# Fitting a minibinder to a JAB domain-containing protein

How do you cover an oily surface without stranding the charges around it? This site, on a JAB domain-containing protein from Pseudomonadota, mixes hydrophobic and charged side chains. Burying the first kind is generally favorable, while the second needs partners to make up for lost water.

The target sequence: MLKISIPTDIQVLLVKALLKSGTHECGGVLMGEHIGTNHFRVNSLTIQKSGTIASFVRGITDAIKAIRLFHKSTNNNYQKFNYLGEWHSHPLFSVQPSSKDHHTMRELVSDPKVGANFVVLLIFHLKNNHLDGSAHTYLPDGSCYRSTLDLER

The starting 70-residue minibinder: MKIKFSKMLAYIFIFKAIQKLKEVHGLDDDQAKRRMASFGLDEDEFKKVLGLGDDDDAEVDEDILARLFA

Predicted structure:
């Protein structure tokens, strides 16, 4: 059972992004750190609007730049610092993954060329101007489970 | 050398490109792969388009990506 911790500075970035995006979804990739047994901490993320071809292409560029910078700054210590997965917002509904969300994440993690041991999906929205969310972990064997989302103080 | 992680990154974004083609053009997996092939985008060429070839300073070629999805 994984625990995913979100530091205060990352929480501030998410709140700002959700406020700026309003009723539009936004999302990005997650980079993090293995800090204990089944415990990962998000160190960095990207933020991109969804919906257009232009925003999708820009999202790819920003994600690749961010992941490369993360690995350079962590001296390519992939066992400790790595890509964790992705996040997006559900501004007008629950933080439960949709059927499409589950299907996409299962296909990604089960692709043997990707070679990931797991991927995480974080979903956020604002509830009374406070950050609320869920975490789900997907395994290559096709299993998925709800993970602990720890909004650090 | 730490080549292993750059391969994982390339395949994550190849996967995302295939999913976007399926969404935008209503394609199945084989049709999406054939569209990429018609742009000359085998795995090695797509890694270069993503700036994930051997050149650490290479950037993403956004023009090719935009044309792929158009």
């Amino acid at each position: 059972m994984l625990k995913i911790s979100i530091p205060t500075d990352i929480q501030v970035l998410l709140v700002k992004a959700l406020l700026k995006s309003g009723t539009h979804e936004c999302g990005g990739v997650l980079m993090g750190e293995h800090i204990g047994t089944n415990h990962f901490r998000v160190n960095s993320l990207t933020i991109q609007k969804s919906g257009t071809i232009a925003s999708f292409v820009r999202g790819i560029t920003d994600a690749i730049k961010a992941i490369r910078l993360f690995h350079k700054s962590t001296n390519n210590n992939y066992q400790k610092f790595n890509y964790l997965g992705e996040w997006h917002s559900h501004p007008l509904f629950s933080v439960q993954p949709s059927s499409k969300d589950h299907h996409t994440m299962r296909e990604l993690v089960s692709d043997p060329k990707v070679g990931a041991n797991f991927v995480v999906l974080l979903i956020f929205h604002l509830k009374n101007n406070h950050l609320d969310g869920s975490a789900h972990t997907y395994l290559p064997d096709g299993s998925c489970y709800r993970s602990t989302l720890d909004l650090e103080r | 050398m730490k080549i292993k992680f750059s391969k994982m990154l390339a395949y994550i974004f190849i996967f995302k490109a295939i999913q976007k083609l399926k969404e935008v053009h209503g394609l199945d997996d084989d049709q999406a792969k054939r569209r990429m092939a018609s742009f000359g985008l085998d795995e090695d060429e797509f890694k270069k388009v993503l700036g994930l070839g051997d050149d650490d300073d290479a950037e993403v070629d956004e023009d090719i990506l935009a044309r792929l999805f158009a």

All structures and binding outcomes here are computed, not measured.

At the start, the binder's first helix lies against target residues including Ile64, Tyr83 and Leu108, its fourth helix covers target Val57, and a loop meets target Arg68. Each trial alters the incumbent, the best design so far, and its mutations carry forward only if they improve on it. Residues belong to the binder unless marked as the target's.

## Glu62Asp and Ala66Glu

What comes of aspartate in place of Glu62 and glutamate in place of Ala66?

The modelled interaction gets weaker. The shorter Asp62 keeps a hydrogen bond to target Thr61 but no longer rests against it. Glu66 meets target Val57, which alanine only grazed. Lost packing or a charge beside a hydrophobic residue could be responsible.

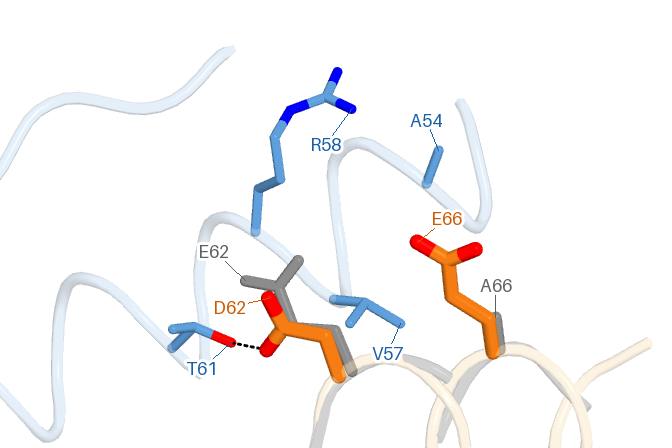
Glu62Asp and Ala66Glu near target Val57 and Thr61, with old side chains gray, new ones orange and target residues blue. Here and below, any dashes link polar atoms that lie close in one sampled model; the text goes by what most predictions agree on, which may be fewer bonds.

## Phe15Leu and Leu50Gln

How does the binder fare with leucine in place of Phe15 and glutamine in place of Leu50?

It is predicted to bind far more weakly. Phe15 covered target Glu107 and Leu108, and Leu50 touched target Ile64. The variant cannot be placed reliably, so blaming lost hydrophobic surface remains an inference.

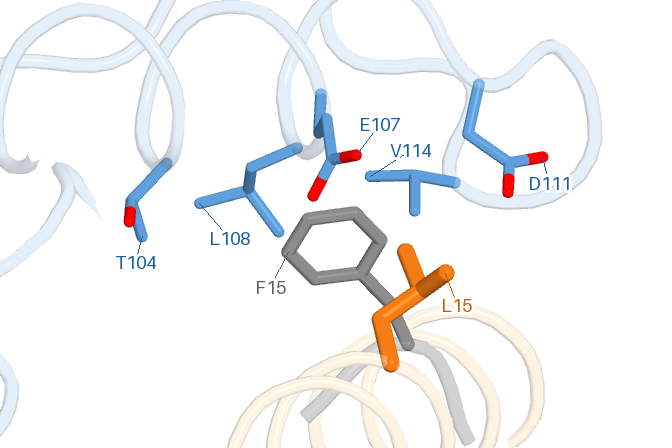
Phe15Leu beside target Thr104, Glu107 and Leu108.

## Lys2Ser and Lys20Tyr

What about serine in place of Lys2 and tyrosine in place of Lys20?

The modelled interaction gets stronger, making this the incumbent. Ser2 only brushes target Asn117, whereas Lys2 had no steady partner. Tyr20 keeps lysine's contact with target Phe56, and a ring may suit that aromatic neighbor better. Elsewhere, Glu23 reaches target Lys100 and Phe69 reaches target Ile60, while Val60 leaves target Ile64. Neither mutation can take sole credit.

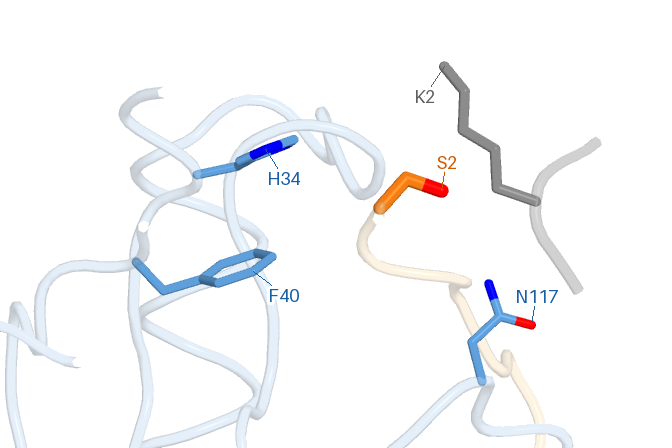
Lys2Ser near target His34, Phe40 and Asn117, with the old binder laid onto the new pose.

## Gly51Trp and Phe69Ile

What happens with tryptophan in place of Gly51 and isoleucine in place of Phe69?

Predicted binding is much weaker, and no dependable pose emerges. Gly51's backbone hydrogen-bonded to target Arg68, while Phe69 spanned target Ile53, Phe56, Val57 and Ile60. Tryptophan may distort the loop, or isoleucine's branched shape may fit that patch poorly.

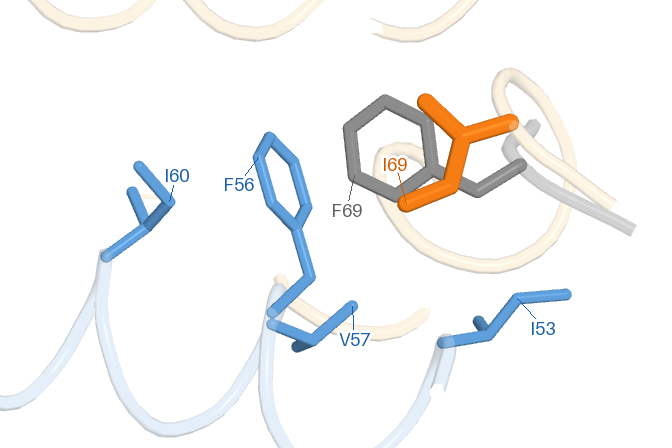
Phe69Ile among target Ile53, Phe56, Val57 and Ile60.

## Lys4Thr and Lys47Gln

Does anything change with threonine in place of Lys4 and glutamine in place of Lys47?

The design is predicted to bind more tightly, and both mutations stay. Direct contacts do not explain it: Lys4 merely skimmed target Gly115, and Lys47 and both replacements lack steady partners. Elsewhere, Met1 meets target Arg68 and Ser2 gains a backbone hydrogen bond to target Tyr78, although Phe13 loses target Ile67.

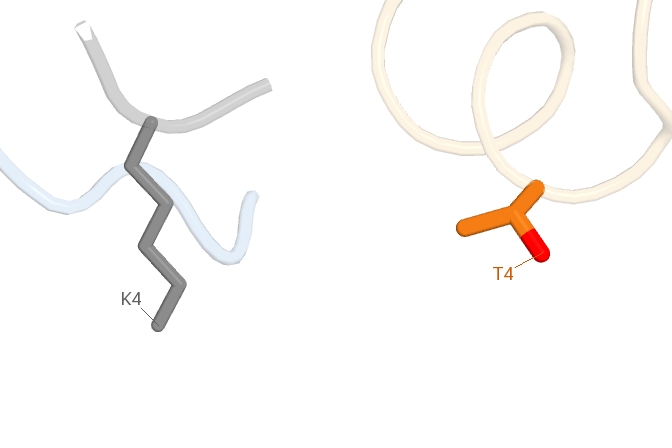
Lys4Thr, with the old binder laid onto the new pose and no target residue near enough to draw.

## Ile12Thr and Phe13Leu

How does the interface take threonine in place of Ile12 and leucine in place of Phe13?

The modelled interaction gets far weaker, and the pose shifts. Thr12 still touches target Tyr83 and Leu108, but brings a hydroxyl into oily surroundings. Leu13 retains target Ala63 and Ile64 while losing target Ile60. Either mutation could loosen the hydrophobic center.

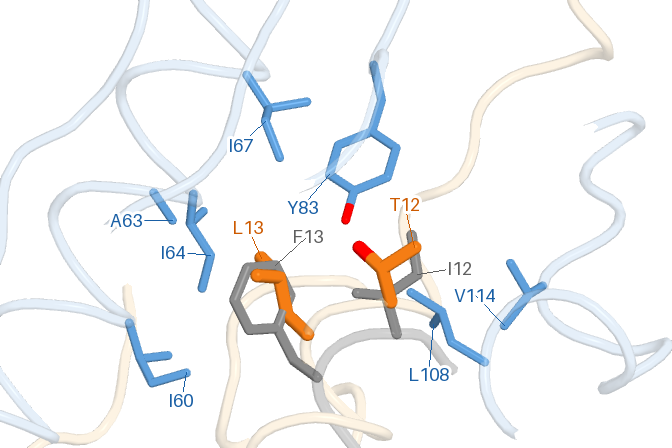
Ile12Thr and Phe13Leu with target Ile60, Ile64, Tyr83 and Leu108.

## Leu50Lys and Asp56Gln

What follows from lysine in place of Leu50 and glutamine in place of Asp56?

This variant is predicted to bind much more weakly. Lys50 gives up leucine's contact with target Ile64, plausibly because its charge prefers water. Gln56 scarcely reaches target Arg68, with which Asp56 made a backbone hydrogen bond. The binder also shifts, breaking Ser2's bond to target Tyr78.

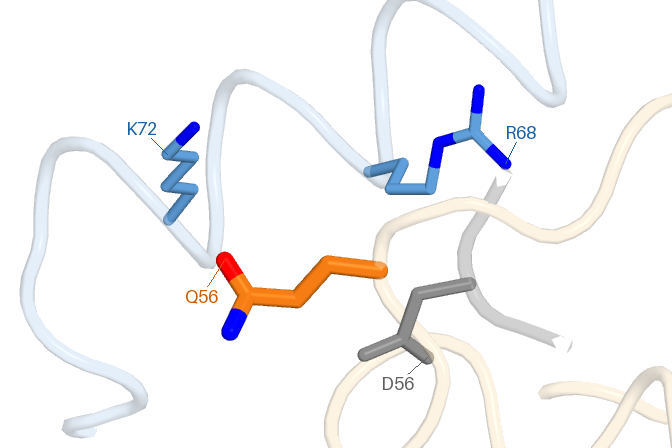
Asp56Gln near target Arg68 and Lys72.

## Val60Ala and Leu65Phe

And alanine in place of Val60, with phenylalanine in place of Leu65?

The modelled interaction weakens sharply, leaving the pose uncertain. Val60 lay against target Thr61 and Ile64, and Leu65 against target Val57 and Ile60. Alanine may leave a gap, and phenylalanine may crowd its neighbors.

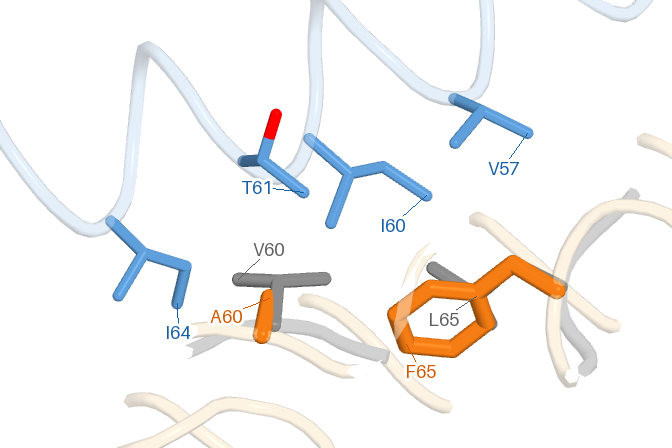
Val60Ala and Leu65Phe beside target Val57, Ile60, Thr61 and Ile64.

## Ala66Leu and Phe69Leu

What is the effect of leucine in place of both Ala66 and Phe69?

Predicted binding is tighter, and the pair joins the incumbent. Leu66 settles onto target Ile53 and Val57, which alanine hardly reached. Leu69 keeps target Ile53 and Phe56 but surrenders target Val57 and Ile60. Tyr20 also gains target Ile53, and Phe13 regains target Ile67. Spreading hydrophobic bulk along the helix may fit this patch better.

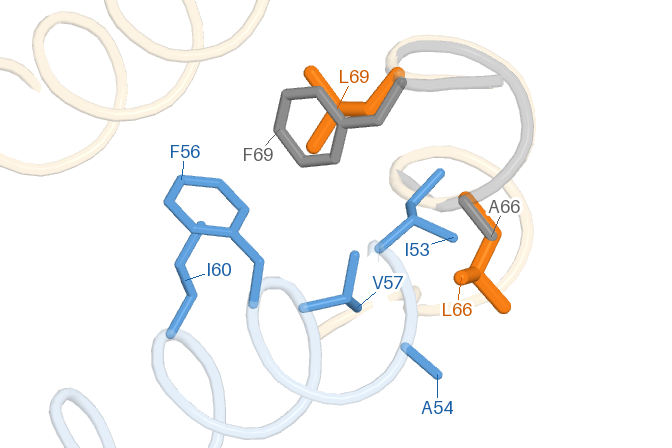
Ala66Leu and Phe69Leu with target Ile53, Phe56 and Val57.

## Ile12Val and Lys16Tyr

Where do valine in place of Ile12 and tyrosine in place of Lys16 lead?

To a far weaker modelled interaction and a shifted pose. Val12 keeps target Tyr83 but trades target Val114 for target Leu108. Tyr16 hydrogen-bonds to target Tyr83 and Glu86, replacing lysine's salt bridge to that glutamate. Neutral hydrogen bonds may not repay the lost charge pairing.

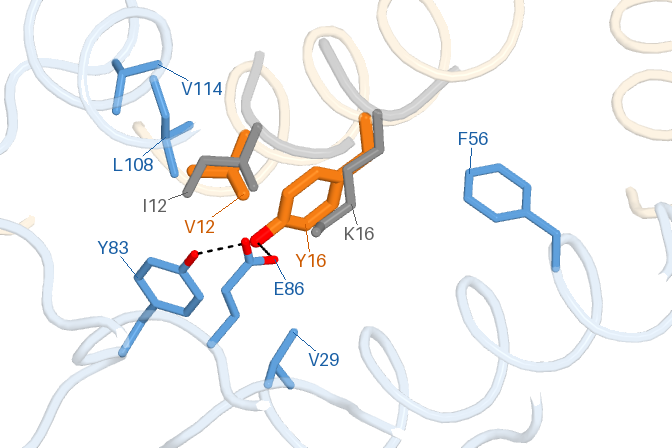
Ile12Val and Lys16Tyr near target Tyr83, Glu86 and Leu108.

## Ser2Asp and Lys16Glu

What if the binder carries aspartate in place of Ser2 and glutamate in place of Lys16?

It is expected to bind far more weakly. Glu16 puts a negative charge beside target Glu86, probably turning attraction into repulsion. Asp2 loses serine's backbone bond to target Tyr78, and in the altered pose Phe5 leaves target Ile67, His71 and Tyr78.

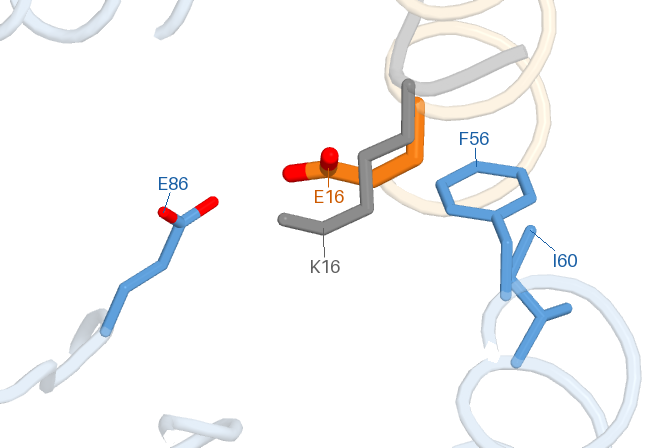
Lys16Glu with target Phe56, Ile60 and Glu86.

## Met8Leu and Tyr20Lys

How do leucine in place of Met8 and lysine in place of Tyr20 compare?

The computed interaction gets much weaker. Leu8 only grazes target Val114, where methionine sat snugly. Lys20 keeps target Phe56 but loses target Ile53, which Val24 now touches. Thinner hydrophobic coverage at either position could explain the drop.

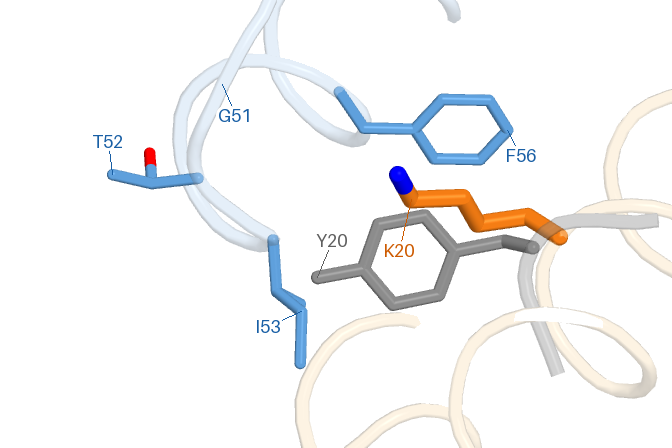
Tyr20Lys beside target Ile53 and Phe56.

## Ile12Tyr and Tyr20Met

What results from tyrosine in place of Ile12 and methionine in place of Tyr20?

Predicted binding weakens greatly. Tyr12 keeps target Tyr83, exchanges target Val114 for target Val29 and Leu108, and hydrogen-bonds to target Glu86. Met20 retains tyrosine's partners. However, Phe13, Leu52 and Leu66 lose target Ile67, Ile64 and Ile53 respectively, suggesting that local gains cost packing elsewhere.

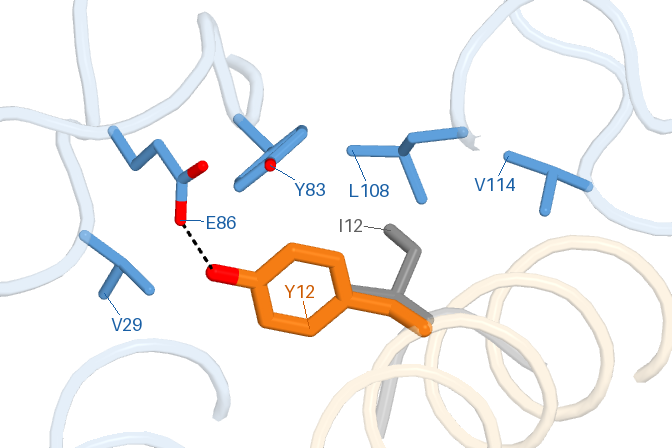
Ile12Tyr among target Val29, Tyr83, Glu86 and Leu108.

## Lys22Glu and Glu62Arg

What do two charge reversals do, glutamate in place of Lys22 and arginine in place of Glu62?

They make the modelled interaction far weaker. Glu62 formed a salt bridge with target Arg58 and a hydrogen bond with target Thr61, whereas Arg62 keeps only the contact with target Val57. Glu22 loses lysine's faint touch on target Glu107. Both new charges seem ill matched to their surroundings.

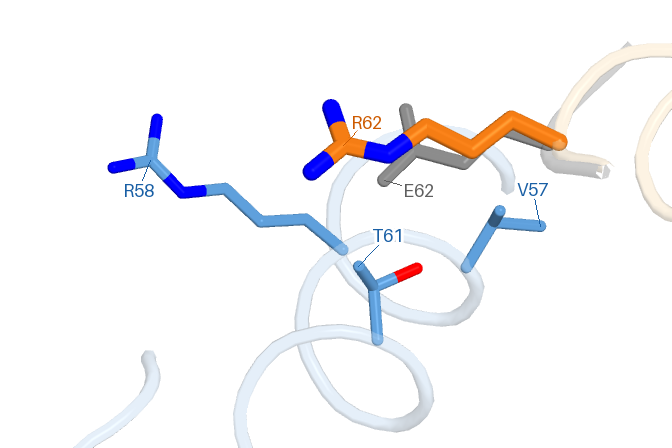
Glu62Arg near target Val57, Arg58 and Thr61.

## Leu9Arg and Phe15Leu

How about arginine in place of Leu9 and leucine in place of Phe15?

The design is predicted to bind much more weakly. As the pose shifts, position 9 leaves target Ile67 for target Lys113 and Val114. Leu15 keeps target Leu108 and meets target Asp111, but loses target Thr104 and Glu107. Both trials containing Leu15 fare badly, hinting that the ring matters, though neither isolates it.

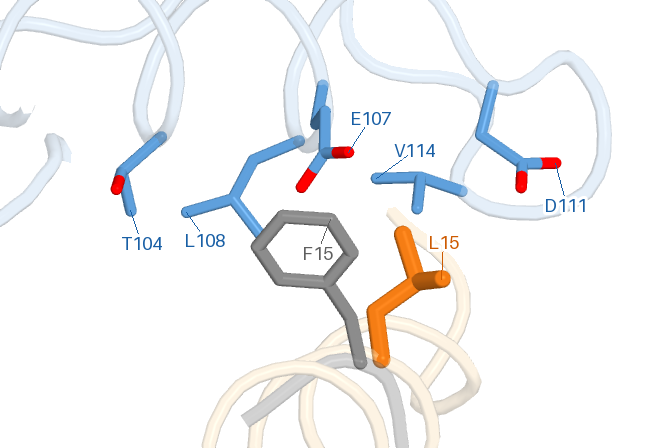
Phe15Leu with target Thr104, Glu107, Leu108 and Asp111.

## Tyr11Arg and Leu66Lys

What happens given arginine in place of Tyr11 and lysine in place of Leu66?

Predicted binding is essentially unchanged, so the incumbent stays. Arg11 preserves contact with target Lys113 and Val114 and adds a salt bridge to target Asp111, perhaps offset by that lysine's like charge. Lys66 retains target Ile53 and Val57, presumably through its hydrocarbon stem, and adds target Ala54. Meanwhile, Asp56 loses its bond to target Arg68.

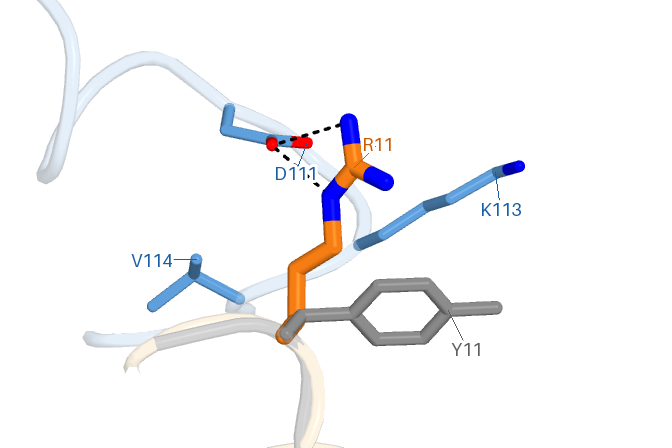
Tyr11Arg beside target Asp111, Lys113 and Val114.

## Phe13Tyr and Leu65Met

How does the site respond to tyrosine in place of Phe13 and methionine in place of Leu65?

The modelled interaction gets far weaker. Tyr13 holds target Ile60 and Ile64 but loses target Ala63 and Ile67, possibly because its hydroxyl is unwelcome on this nonpolar surface. Met65 touches target Val57 as leucine did, yet may share the blame.

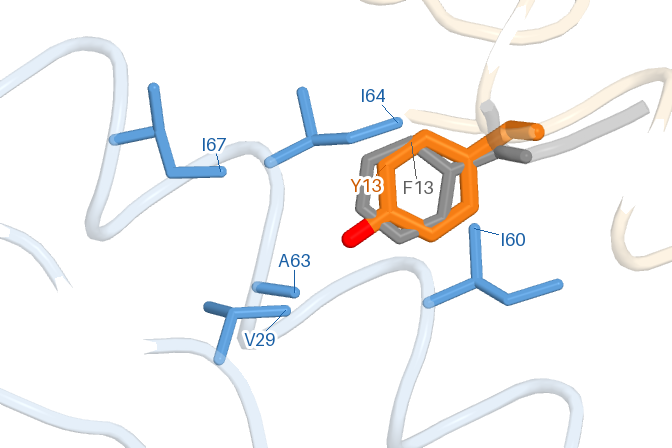
Phe13Tyr among target Ile60, Ala63, Ile64 and Ile67.

## Ala58Val and Leu66Lys

What comes of valine in place of Ala58 and lysine in place of Leu66?

Predicted binding is weaker. Val58 makes a backbone hydrogen bond to target Arg68, which alanine only brushed. Lys66 again adds target Ala54 to leucine's partners, while Leu69 loses target Ile53. Those latter changes also accompanied the neutral trial with Lys66, so the contacts offer no clear explanation.

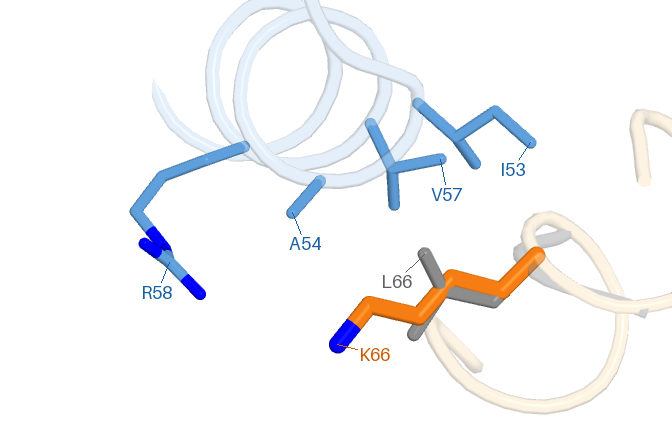
Leu66Lys near target Ile53, Ala54, Val57 and Arg58.

## What this target wants

The best design emerges from the ninth trial and is predicted to bind far more tightly than the start. It carries Ser2, Thr4, Tyr20, Gln47, Leu66 and Leu69.

Its sequence: MSITFSKMLAYIFIFKAIQYLKEVHGLDDDQAKRRMASFGLDEDEFQKVLGLGDDDDAEVDEDILLRLLA

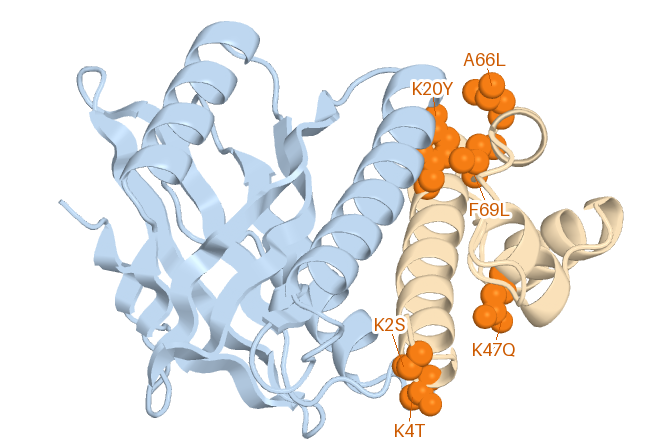
The final complex, with the target pale blue, the binder pale orange and side chains that differ from the start as orange spheres.

Because mutations came in pairs, preferences at single positions are inferences. On the first helix, the predictions favor a closely fitted hydrophobic face: Ile12 against target Tyr83, Phe13 against target Ile64 and Ile67, Phe15 over target Leu108, and Tyr20 beside target Ile53 and Phe56. Leu50 and Val60 help cover target Ile64, while leucines at 65, 66 and 69 suit the patch around target Val57.

They also favor complementary charges, Lys16 for target Glu86 and Glu62 for target Arg58, along with backbone hydrogen bonds joining Ser2 to target Tyr78, and Gly51 and Asp56 to target Arg68. Positions 11 and 66 tolerate long, positively charged side chains when changed together, without predicted gain.

The predictions argue against reversing the charges at 16 and 62, adding polarity at 9, 12, 13 or 50, resizing Ile12, shrinking the rings at 13 and 15, or putting bulky aromatics at 51 and 65. They give little reward for a new hydrogen bond when the surrounding packing suffers.